Mutating a nanobody against a DoxX family protein

The target was a DoxX family protein with this sequence: MSLSNRARGRGTPSWAGTGEHEGHEEGARPAGLRERAARHALLPLRLFLGVTFLYAGLDKMTDPDFLSTGGPGSLGDLLGSIQGAAAPWMLDLAQRDPVAFGYAISLGETAVGLGALAGLWTRLAALGGALISLSFWLTISWNVGPYYYSPDAAYLAAWTPLLLAGAPTLSLDAYLAARRARNGHEHEHEHGGPRHRSAG

The starting binder was a 118-residue nanobody: EVQLVESGGGLVQAGGSLRLSCAASGSDYAFILRRWYRQAPGKQRELVASILNNGNTYYVDSVKGRFTISRDNAENTLYLQMNSLKPEDTAVYYCWDFYFDLFYRHYWGQGTQVTVSS

Co-folded model of the target and the binder:
């Protein structure tokens, strides 16, 4: 007796992938377009954040002033000039080795951007993007008023839907989940099919 | 592109005063940190004064009490009021603006000559 048949029975939410729920909605003809659009609802946000963080990370990696040991435009110069941050201990920690922290930021932003664009480990990438954005907001941009003039709070908020929902379409996460489901069907065919063989 | 244009430099006698201006174009009131630097002949460029977005200021010891940094956000202009000028203040003065919003950007002006005769 297949669990897929029971899971596809009544009472299963439509997000569980059962085709029987779609039959109940046949009377709403325009819903087809709305449903297709809704499946891609997070894609524009994911692409925007992915491109933006990738570009920002590469921009920092290739900026000779940002990664320099000192002087105007170095990260250490910036961090030493910041006053009135909400989390001054984060500034102090970063100032122990500003060059190392600069590499960590730029590599982190690059990795987050690539993960979001590819849709691979999207929830982890979203967590990373949110943490980077929160860190910038609590340190570098805390004194920018009103709060929405600094985009760090907006980026923090923008990452949360991806953290909660992942990348459901046009992503490596979705592709790998689809392959796993297909391999599960092949595995059940092998287990369920040939049991009556040769006994008779 | 952001462009920074300094003005107000010139020749002045020791003890005199000058007011330098730095007009920024191509950007809004988004600079987190604005500074004046100077470079005397044969020397490295050195920090003179800084002003943060929240109004806090810093001055190098050699100019403290004589120079005042300020800004006019409505006109996007940075000022350096230089009083009690000394021949040692002779240099090319540069403004420097820093902007950070995920991207890391900073800009230099072209410089303005200040000469203090004894």
């Amino acid at each position: 007796m297949s669990l897929s048949n029971r899971a596809r029975g009544r009472g299963t939410p439509s997000w569980a992938g059962t085709g029987e729920h779609e039959g109940h909605e046949e009377g709403a003809r325009p819903a087809g377009l709305r449903e297709r659009a809704a499946r891609h609802a997070l894609l524009p946000l994911r692409l925007f954040l992915g491109v933006t963080f990738l570009y920002a990370g590469l921009d920092k990696m290739t900026d000779p002033d940002f990664l320099s040991t000192g002087g105007p435009g170095s990260l250490g110069d910036l961090l030493g000039s910041i006053q009135g941050a909400a989390a001054p201990w984060m500034l102090d920690l970063a100032q122990r080795d500003p060059v190392a922290f600069g590499y960590a930021i730029s590599l982190g932003e690059t990795a987050v951007g690539l993960g979001a664009l590819a849709g691979l480990w999207t929830r982890l990438a979203a967590l990373g993007g949110a943490l980077i954005s929160l860190s910038f907001w609590l340190t570098i941009s805390w004194n920018v008023g009103p709060y929405y003039y600094s985009p760090d709070a907006a980026y923090l908020a923008a990452w949360t839907p991806l953290l909660l929902a992942g990348a459901p379409t046009l992503s490596l996460d979705a592709y790998l989940a689809a392959r796993r489901a297909r391999n599960g069907h092949e595995h059940e065919h092998e287990h369920g099919g040939p049991r009556h063989r040769s006994a008779g | 592109e952001v462009q920074l244009v300094e003005s107000g430099g010139g020749l002045v006698q020791a003890g005199g005063s000058l007011r330098l201006s730095c007009a920024a174009s191509g950007s809004d009131y988004a600079f987190i940190l604005r500074r004046w630097y100077r470079q005397a002949p044969g020397k490295q460029r050195e920090l003179v004064a800084s002003i943060l977005n929240n109004g806090n200021t810093y001055y190098v010891d050699s100019v403290k009490g004589r120079f005042t940094i300020s800004r006019d956000n409505a006109e996007n202009t940075l000022y350096l009021q230089m009083n009690s000028l000394k021949p040692e203040d002779t240099a090319v003065y540069y403004c420097w603006d820093f902007y950070f919003d995920l991207f890391y950007r900073h800009y230099w002006g072209q410089g303005t000559q200040v000469t203090v005769s004894s």

The site combined helical faces of the target, including F53, A56, K60, F136 and D152, with loops around G73 and N143. The nanobody reached it mainly through CDR3, its third binding loop, which was rich in aromatic side chains. Numbering here is sequential along each chain and follows no antibody scheme.

Each round mutated the best design so far, the incumbent. All structures and outcomes were computed, and none was checked by experiment.

Round 1 evaluated L102P, and the predicted effect on binding was unfavorable. The CDR3 leucine had nestled against target F53, A56, F136 and Y155. Proline kept the backbone hydrogen bond to target K60, but of that packing only Y155 remained. Its compact ring probably could not cover the same hydrophobic surface.

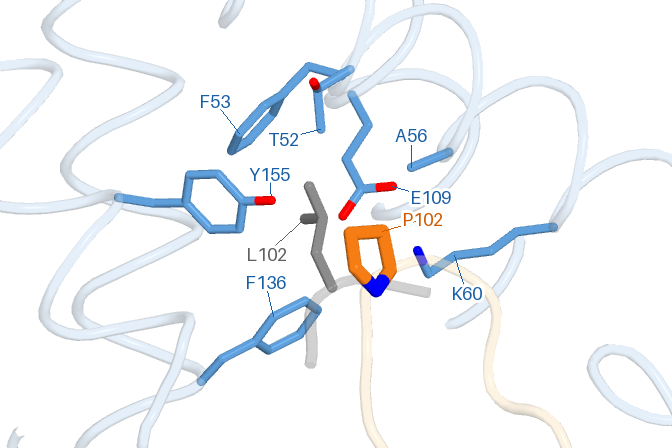
L102P, with the old side chain gray, the new one orange and target residues, including F53, A56, K60 and Y155, blue. Here and below, any dashes link polar atoms that lie close in one sampled model; some don't hold up in repeat predictions, and the text doesn't count them.

Round 2 paired I32G with D101Y, and computationally this binder bound less well than the incumbent. Position 32, in CDR1, had no stable target contact either way. Tyrosine at 101 lost the aspartate's contact with target P151, while binder R105 gained a salt bridge to target D59. These mixed changes did not clearly explain the decline.

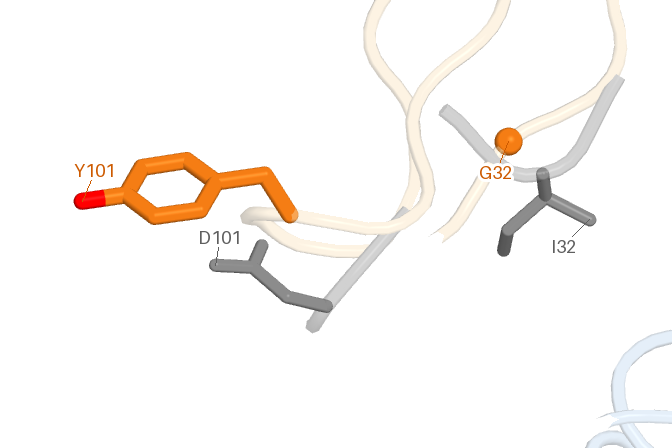
D101Y and I32G, with the old binder laid onto the new pose and no target residue close enough to draw.

For L102S and F103W in round 3, the prediction was weakened binding. Serine held the backbone bond to target K60 but lost F53, A56 and Y155, and the neighboring tryptophan also let go of target A56. A small polar residue on a hydrophobic patch was a plausible cause, echoing round 1, though the pair did not isolate it.

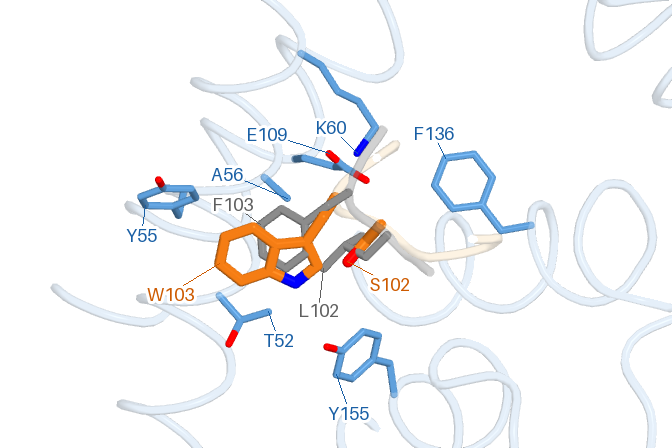
L102S and F103W beside target T52, Y55, A56, F136 and Y155.

In the models for round 4, D101Y with Y104G appeared to compromise binding. Binder Y104 had rested against target F66 and L78 and hydrogen-bonded to the backbone of G73, S74 and L75. Glycine kept none of this, the new Y101 only grazed target Y55, and the pose shifted. Losing the ring at 104 probably mattered, although D101Y may have contributed.

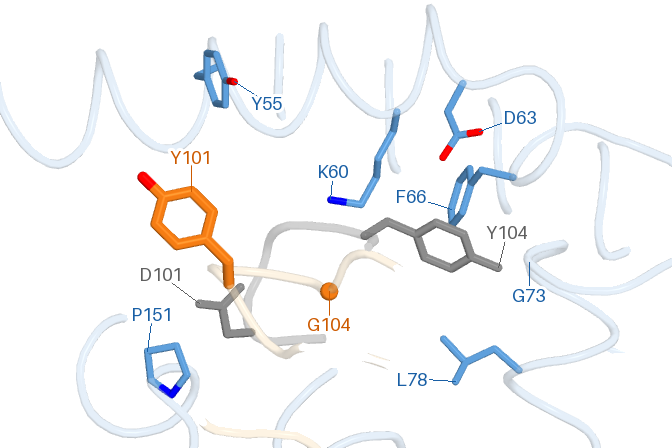
Y104G and D101Y with target Y55, F66, G73, L78 and P151.

Round 5 tried F100L and F103L, and the predicted interface was about as good as the incumbent's. Binder residue 100 moved from target I140 to V144 and P151, while residue 103 kept target Y55 and A56 and exchanged T52 for D59. Leucines seemed adequate substitutes for both rings, but a tie left the incumbent in place.

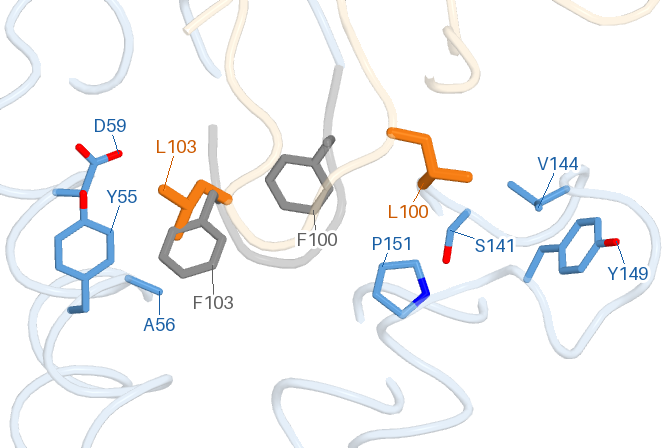
F103L and F100L with target Y55, A56, D59, V144 and P151.

Introduced in round 6, A30I and F100G were neutral for predicted binding. Neither residue at position 30 made a lasting contact. Glycine at 100 gave up target I140 but hydrogen-bonded through its backbone to target S150, and binder I32 reached target V144. The phenylalanine at 100 apparently supplied little that could not be replaced.

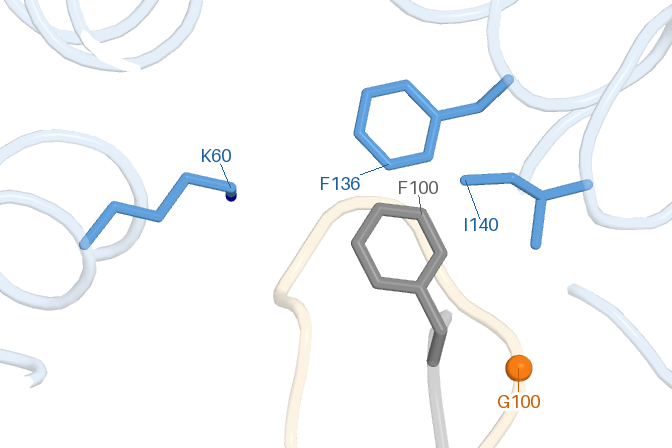
F100G near target K60, F136 and I140.

Round 7 assessed N54D with F103H, and the computed call was neutral. Position 54, in CDR2, only brushed the target before and after. Histidine at 103 left target T52, Y55 and A56 for the charged D59, K60 and D63, forming a hydrogen bond with D63. This suggested that position 103 could find either polar or nonpolar partners.

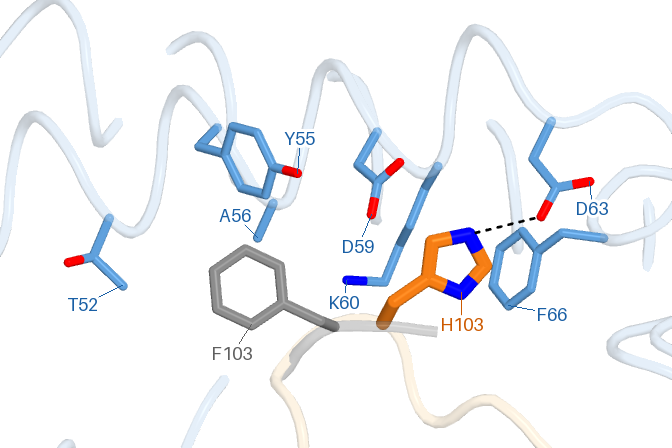
F103H among target T52, Y55, A56, D59, K60 and D63.

The round 8 binder carried W96K and F98Y, and computationally it bound far worse than the incumbent. Binder W96 had lain against target G73, and binder F98 against target L78. The mutant could not be placed reliably, so there were no new contacts to read. Adding a charge and a hydroxyl may have spoiled close nonpolar packing.

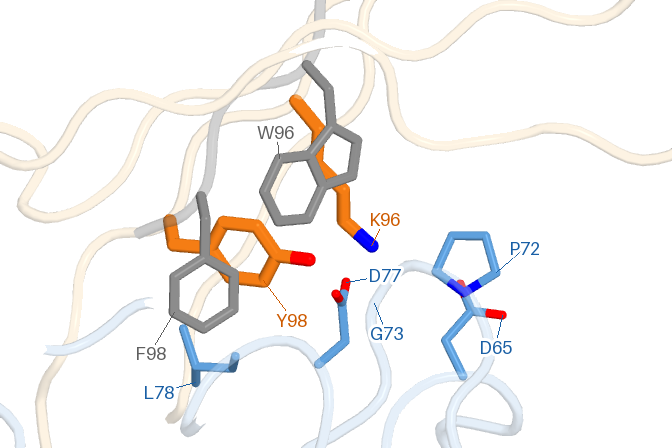
W96K and F98Y with target P72, G73, D77 and L78.

For F98S with L102P in round 9, the prediction was greatly weakened binding, again without a trustworthy pose. Proline alone had done less harm in round 1, so the extra damage pointed to losing the phenylalanine that covered target L78.

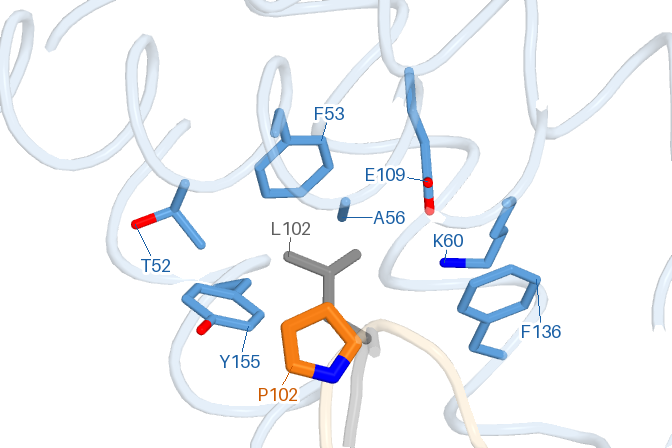
L102P beside target F53, A56, K60, F136 and Y155.

In round 10, D101E and F103W appeared neutral in the models. Glutamate preserved both the negative charge and the contact with target P151, while tryptophan touched only target Y55. Tolerance of F103W here strengthened the suspicion that L102S had caused the decline in round 3.

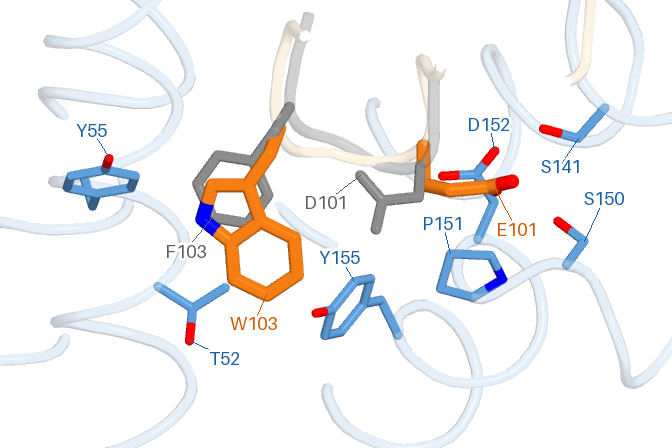
F103W and D101E with target T52, Y55 and P151.

Round 11 tested F98K alone, and the predicted interface was far worse than the incumbent's. No dependable pose emerged. Lysine put a flexible, charged chain where a ring had met target L78, presumably a poor match for that hydrophobic side chain. The starting design was still the incumbent.

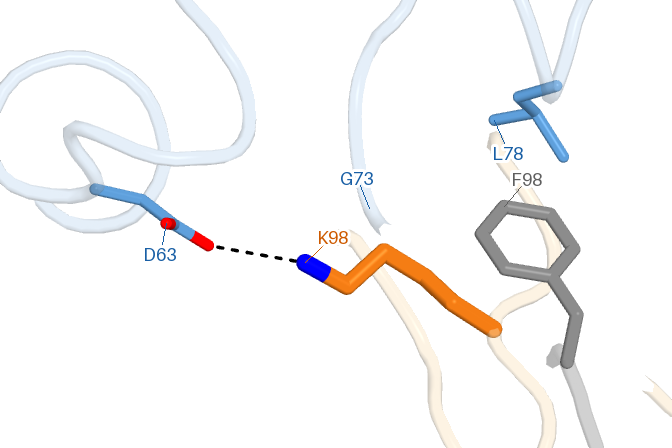
F98K near target D63, G73 and L78.

Introduced in round 12, F100Y was a predicted improvement for binding. Phenylalanine had leaned on target I140, whereas tyrosine lay against F136 and D152 and hydrogen-bonded to D152. Since leucine and glycine had brought no gain in their pairs, the benefit plausibly came from a ring that could also donate a hydrogen bond to the aspartate. F100Y was carried forward.

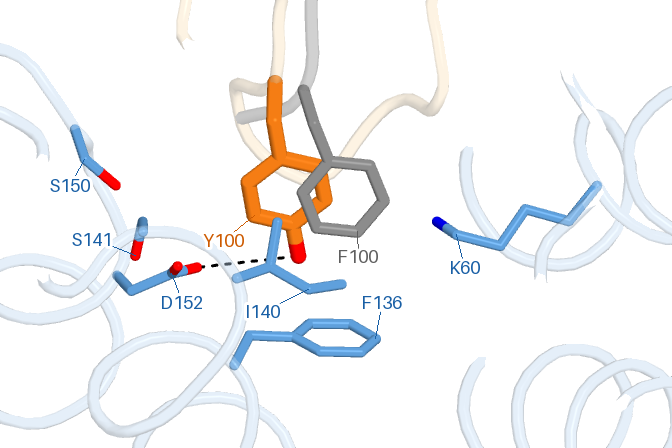
F100Y with target F136, I140 and D152.

Round 13 evaluated N53T with Y104H, and the computed call was unfavorable. Threonine lost the asparagine's hydrogen bond to the backbone of target N143. Histidine met target K60 and F136 but abandoned the tyrosine's packing with F66, G73, L75 and L78, along with its hydrogen bonds to the target backbone. Either loss could have been responsible.

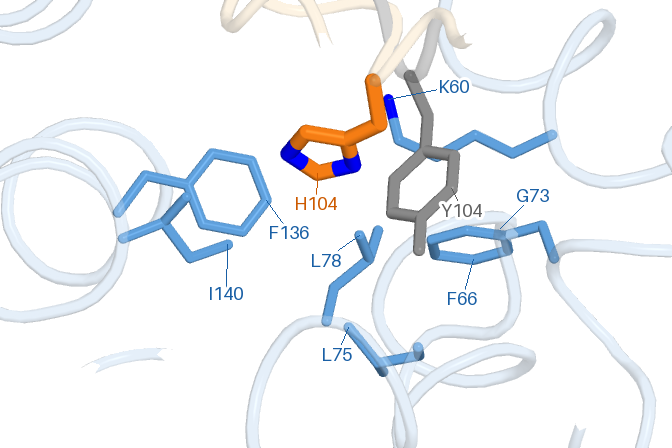
Y104H among target K60, F66, G73, L75, L78 and F136.

Round 14 combined Y100W and Y104F, and computationally this binder bound better than the incumbent. Tryptophan, also a hydrogen bond donor, kept the bond to target D152 and extended its packing to K60, I140 and P151. Phenylalanine at 104 lost the tyrosine's hydrogen bonds yet stayed against target F66, L75 and L78, suggesting that the ring mattered more than the hydroxyl. Neither mutation could be credited separately, and both entered the incumbent.

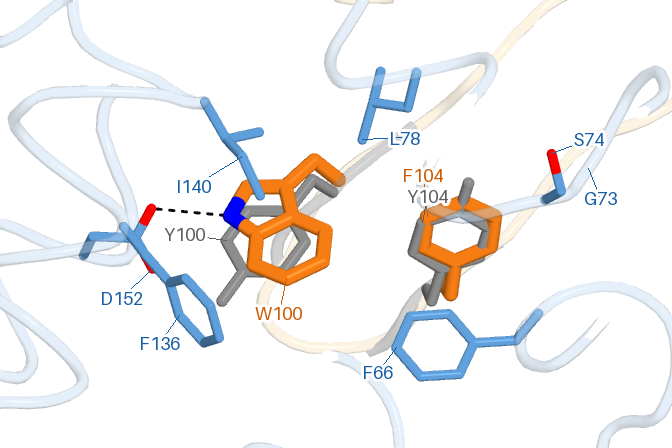
Y104F and Y100W with target F66, L78, F136, I140 and D152.

For W100F and L102P in round 15, the prediction was much weaker binding. Phenylalanine at 100 lost the hydrogen bond to target D152 and settled on I140, S141 and V144. Proline lost target T52, F53, A56 and F136, and the pose moved. Two nearby anchors had probably been loosened at once.

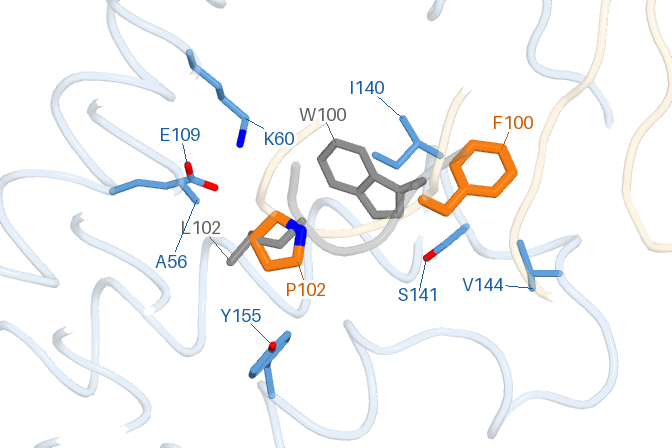
L102P and W100F with target A56, K60, I140, S141, V144 and Y155.

In the round 16 models, L52Y with F103R appeared to boost binding. In CDR2, leucine had simply touched target Q83, whereas tyrosine hydrogen-bonded to its backbone and reached target N143. Arginine at 103 dropped target T52 and A56 but stayed against Y55 and D59, where its positive charge may have suited the aspartate, though no salt bridge was seen. Binder R35 and Y37 also gained hydrogen bonds, to target S81 and D77 respectively. Both mutations were kept, their individual shares unknown.

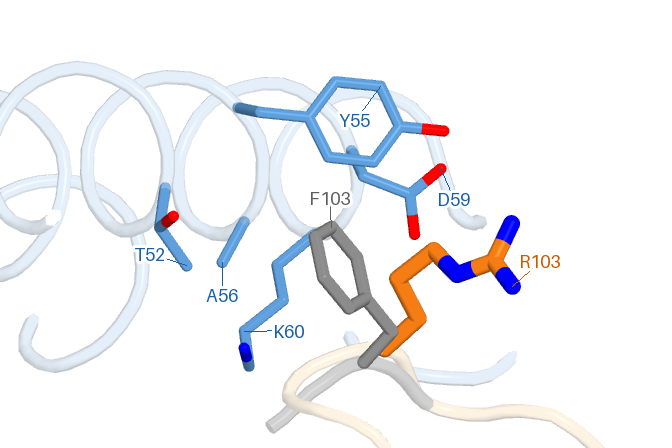
F103R beside target T52, Y55, A56, D59 and K60.

Round 17 tried Y58E with L102T, and the predicted interface was far poorer than the incumbent's. Glutamate kept the tyrosine's contact with target Q83 and added a hydrogen bond, although binder Y52 lost its own bond to that residue. Threonine lost target F53 and A56, just as proline and serine had. That made position 102 a likely contributor, without clearing Y58E.

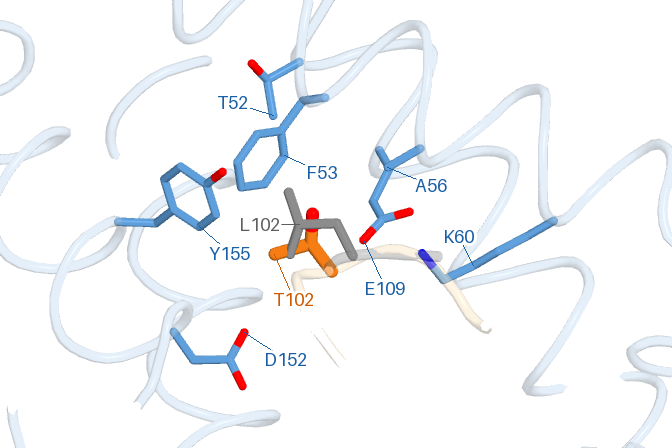
L102T with target F53, A56, K60 and Y155.

Introduced in round 18, W96Q and F104M were a large setback for predicted binding. Glutamine lost the tryptophan's contact with target G73 and found no steady replacement. Methionine kept target F66 but traded D65, S74 and L75 for G73 and L78. Replacing two rigid rings with flexible chains may have loosened the fit around this target loop.

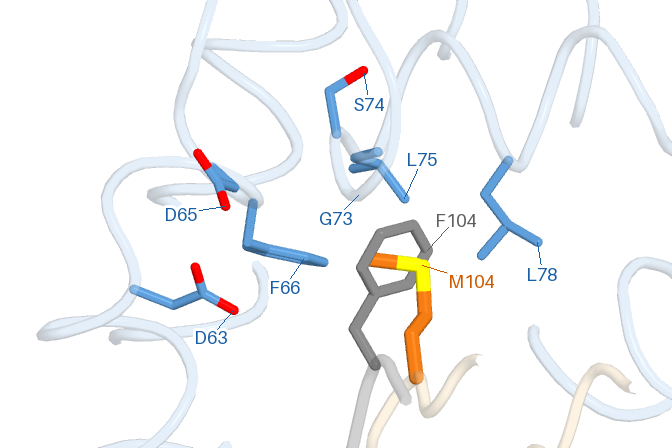
F104M among target D65, F66, G73, S74, L75 and L78.

The best design overall came from round 16 and differed from the start by L52Y, F100W, F103R and Y104F. It was predicted to bind far better than the starting nanobody, with moderate confidence in the modelled interface.

Its sequence was: EVQLVESGGGLVQAGGSLRLSCAASGSDYAFILRRWYRQAPGKQRELVASIYNNGNTYYVDSVKGRFTISRDNAENTLYLQMNSLKPEDTAVYYCWDFYWDLRFRHYWGQGTQVTVSS

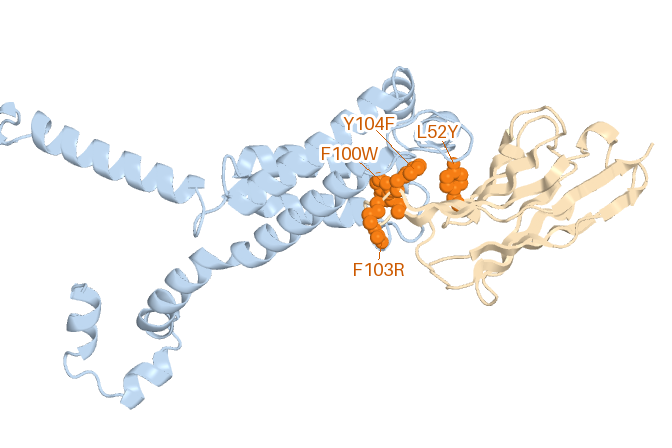
The whole final complex, with the target pale blue, the binder pale orange and side chains that differ from the start as orange spheres.

Against this target, the predictions favored a hydrophobic core in CDR3: phenylalanine at 98 against target L78 and I140, and leucine at 102 against target F53, A56 and Y155, with its backbone bonded to K60. At binder position 100 they preferred an aromatic hydrogen bond donor, tyrosine or tryptophan, that reached target D152. Paired mutations also supported, less directly, tryptophan at 96 against target G73 and phenylalanine or tyrosine at 104 beside target F66.

Around that core, binder position 103 accepted varied side chains, and arginine there did well together with a tyrosine at 52 that reached target Q83 and N143. The changes the predictions argued against were charged or small polar residues at 98 and proline or small polar residues at 102. With less certainty, since they were never tested alone, they also disfavored tyrosine at 101, lysine or glutamine at 96, and glycine, histidine or methionine at 104.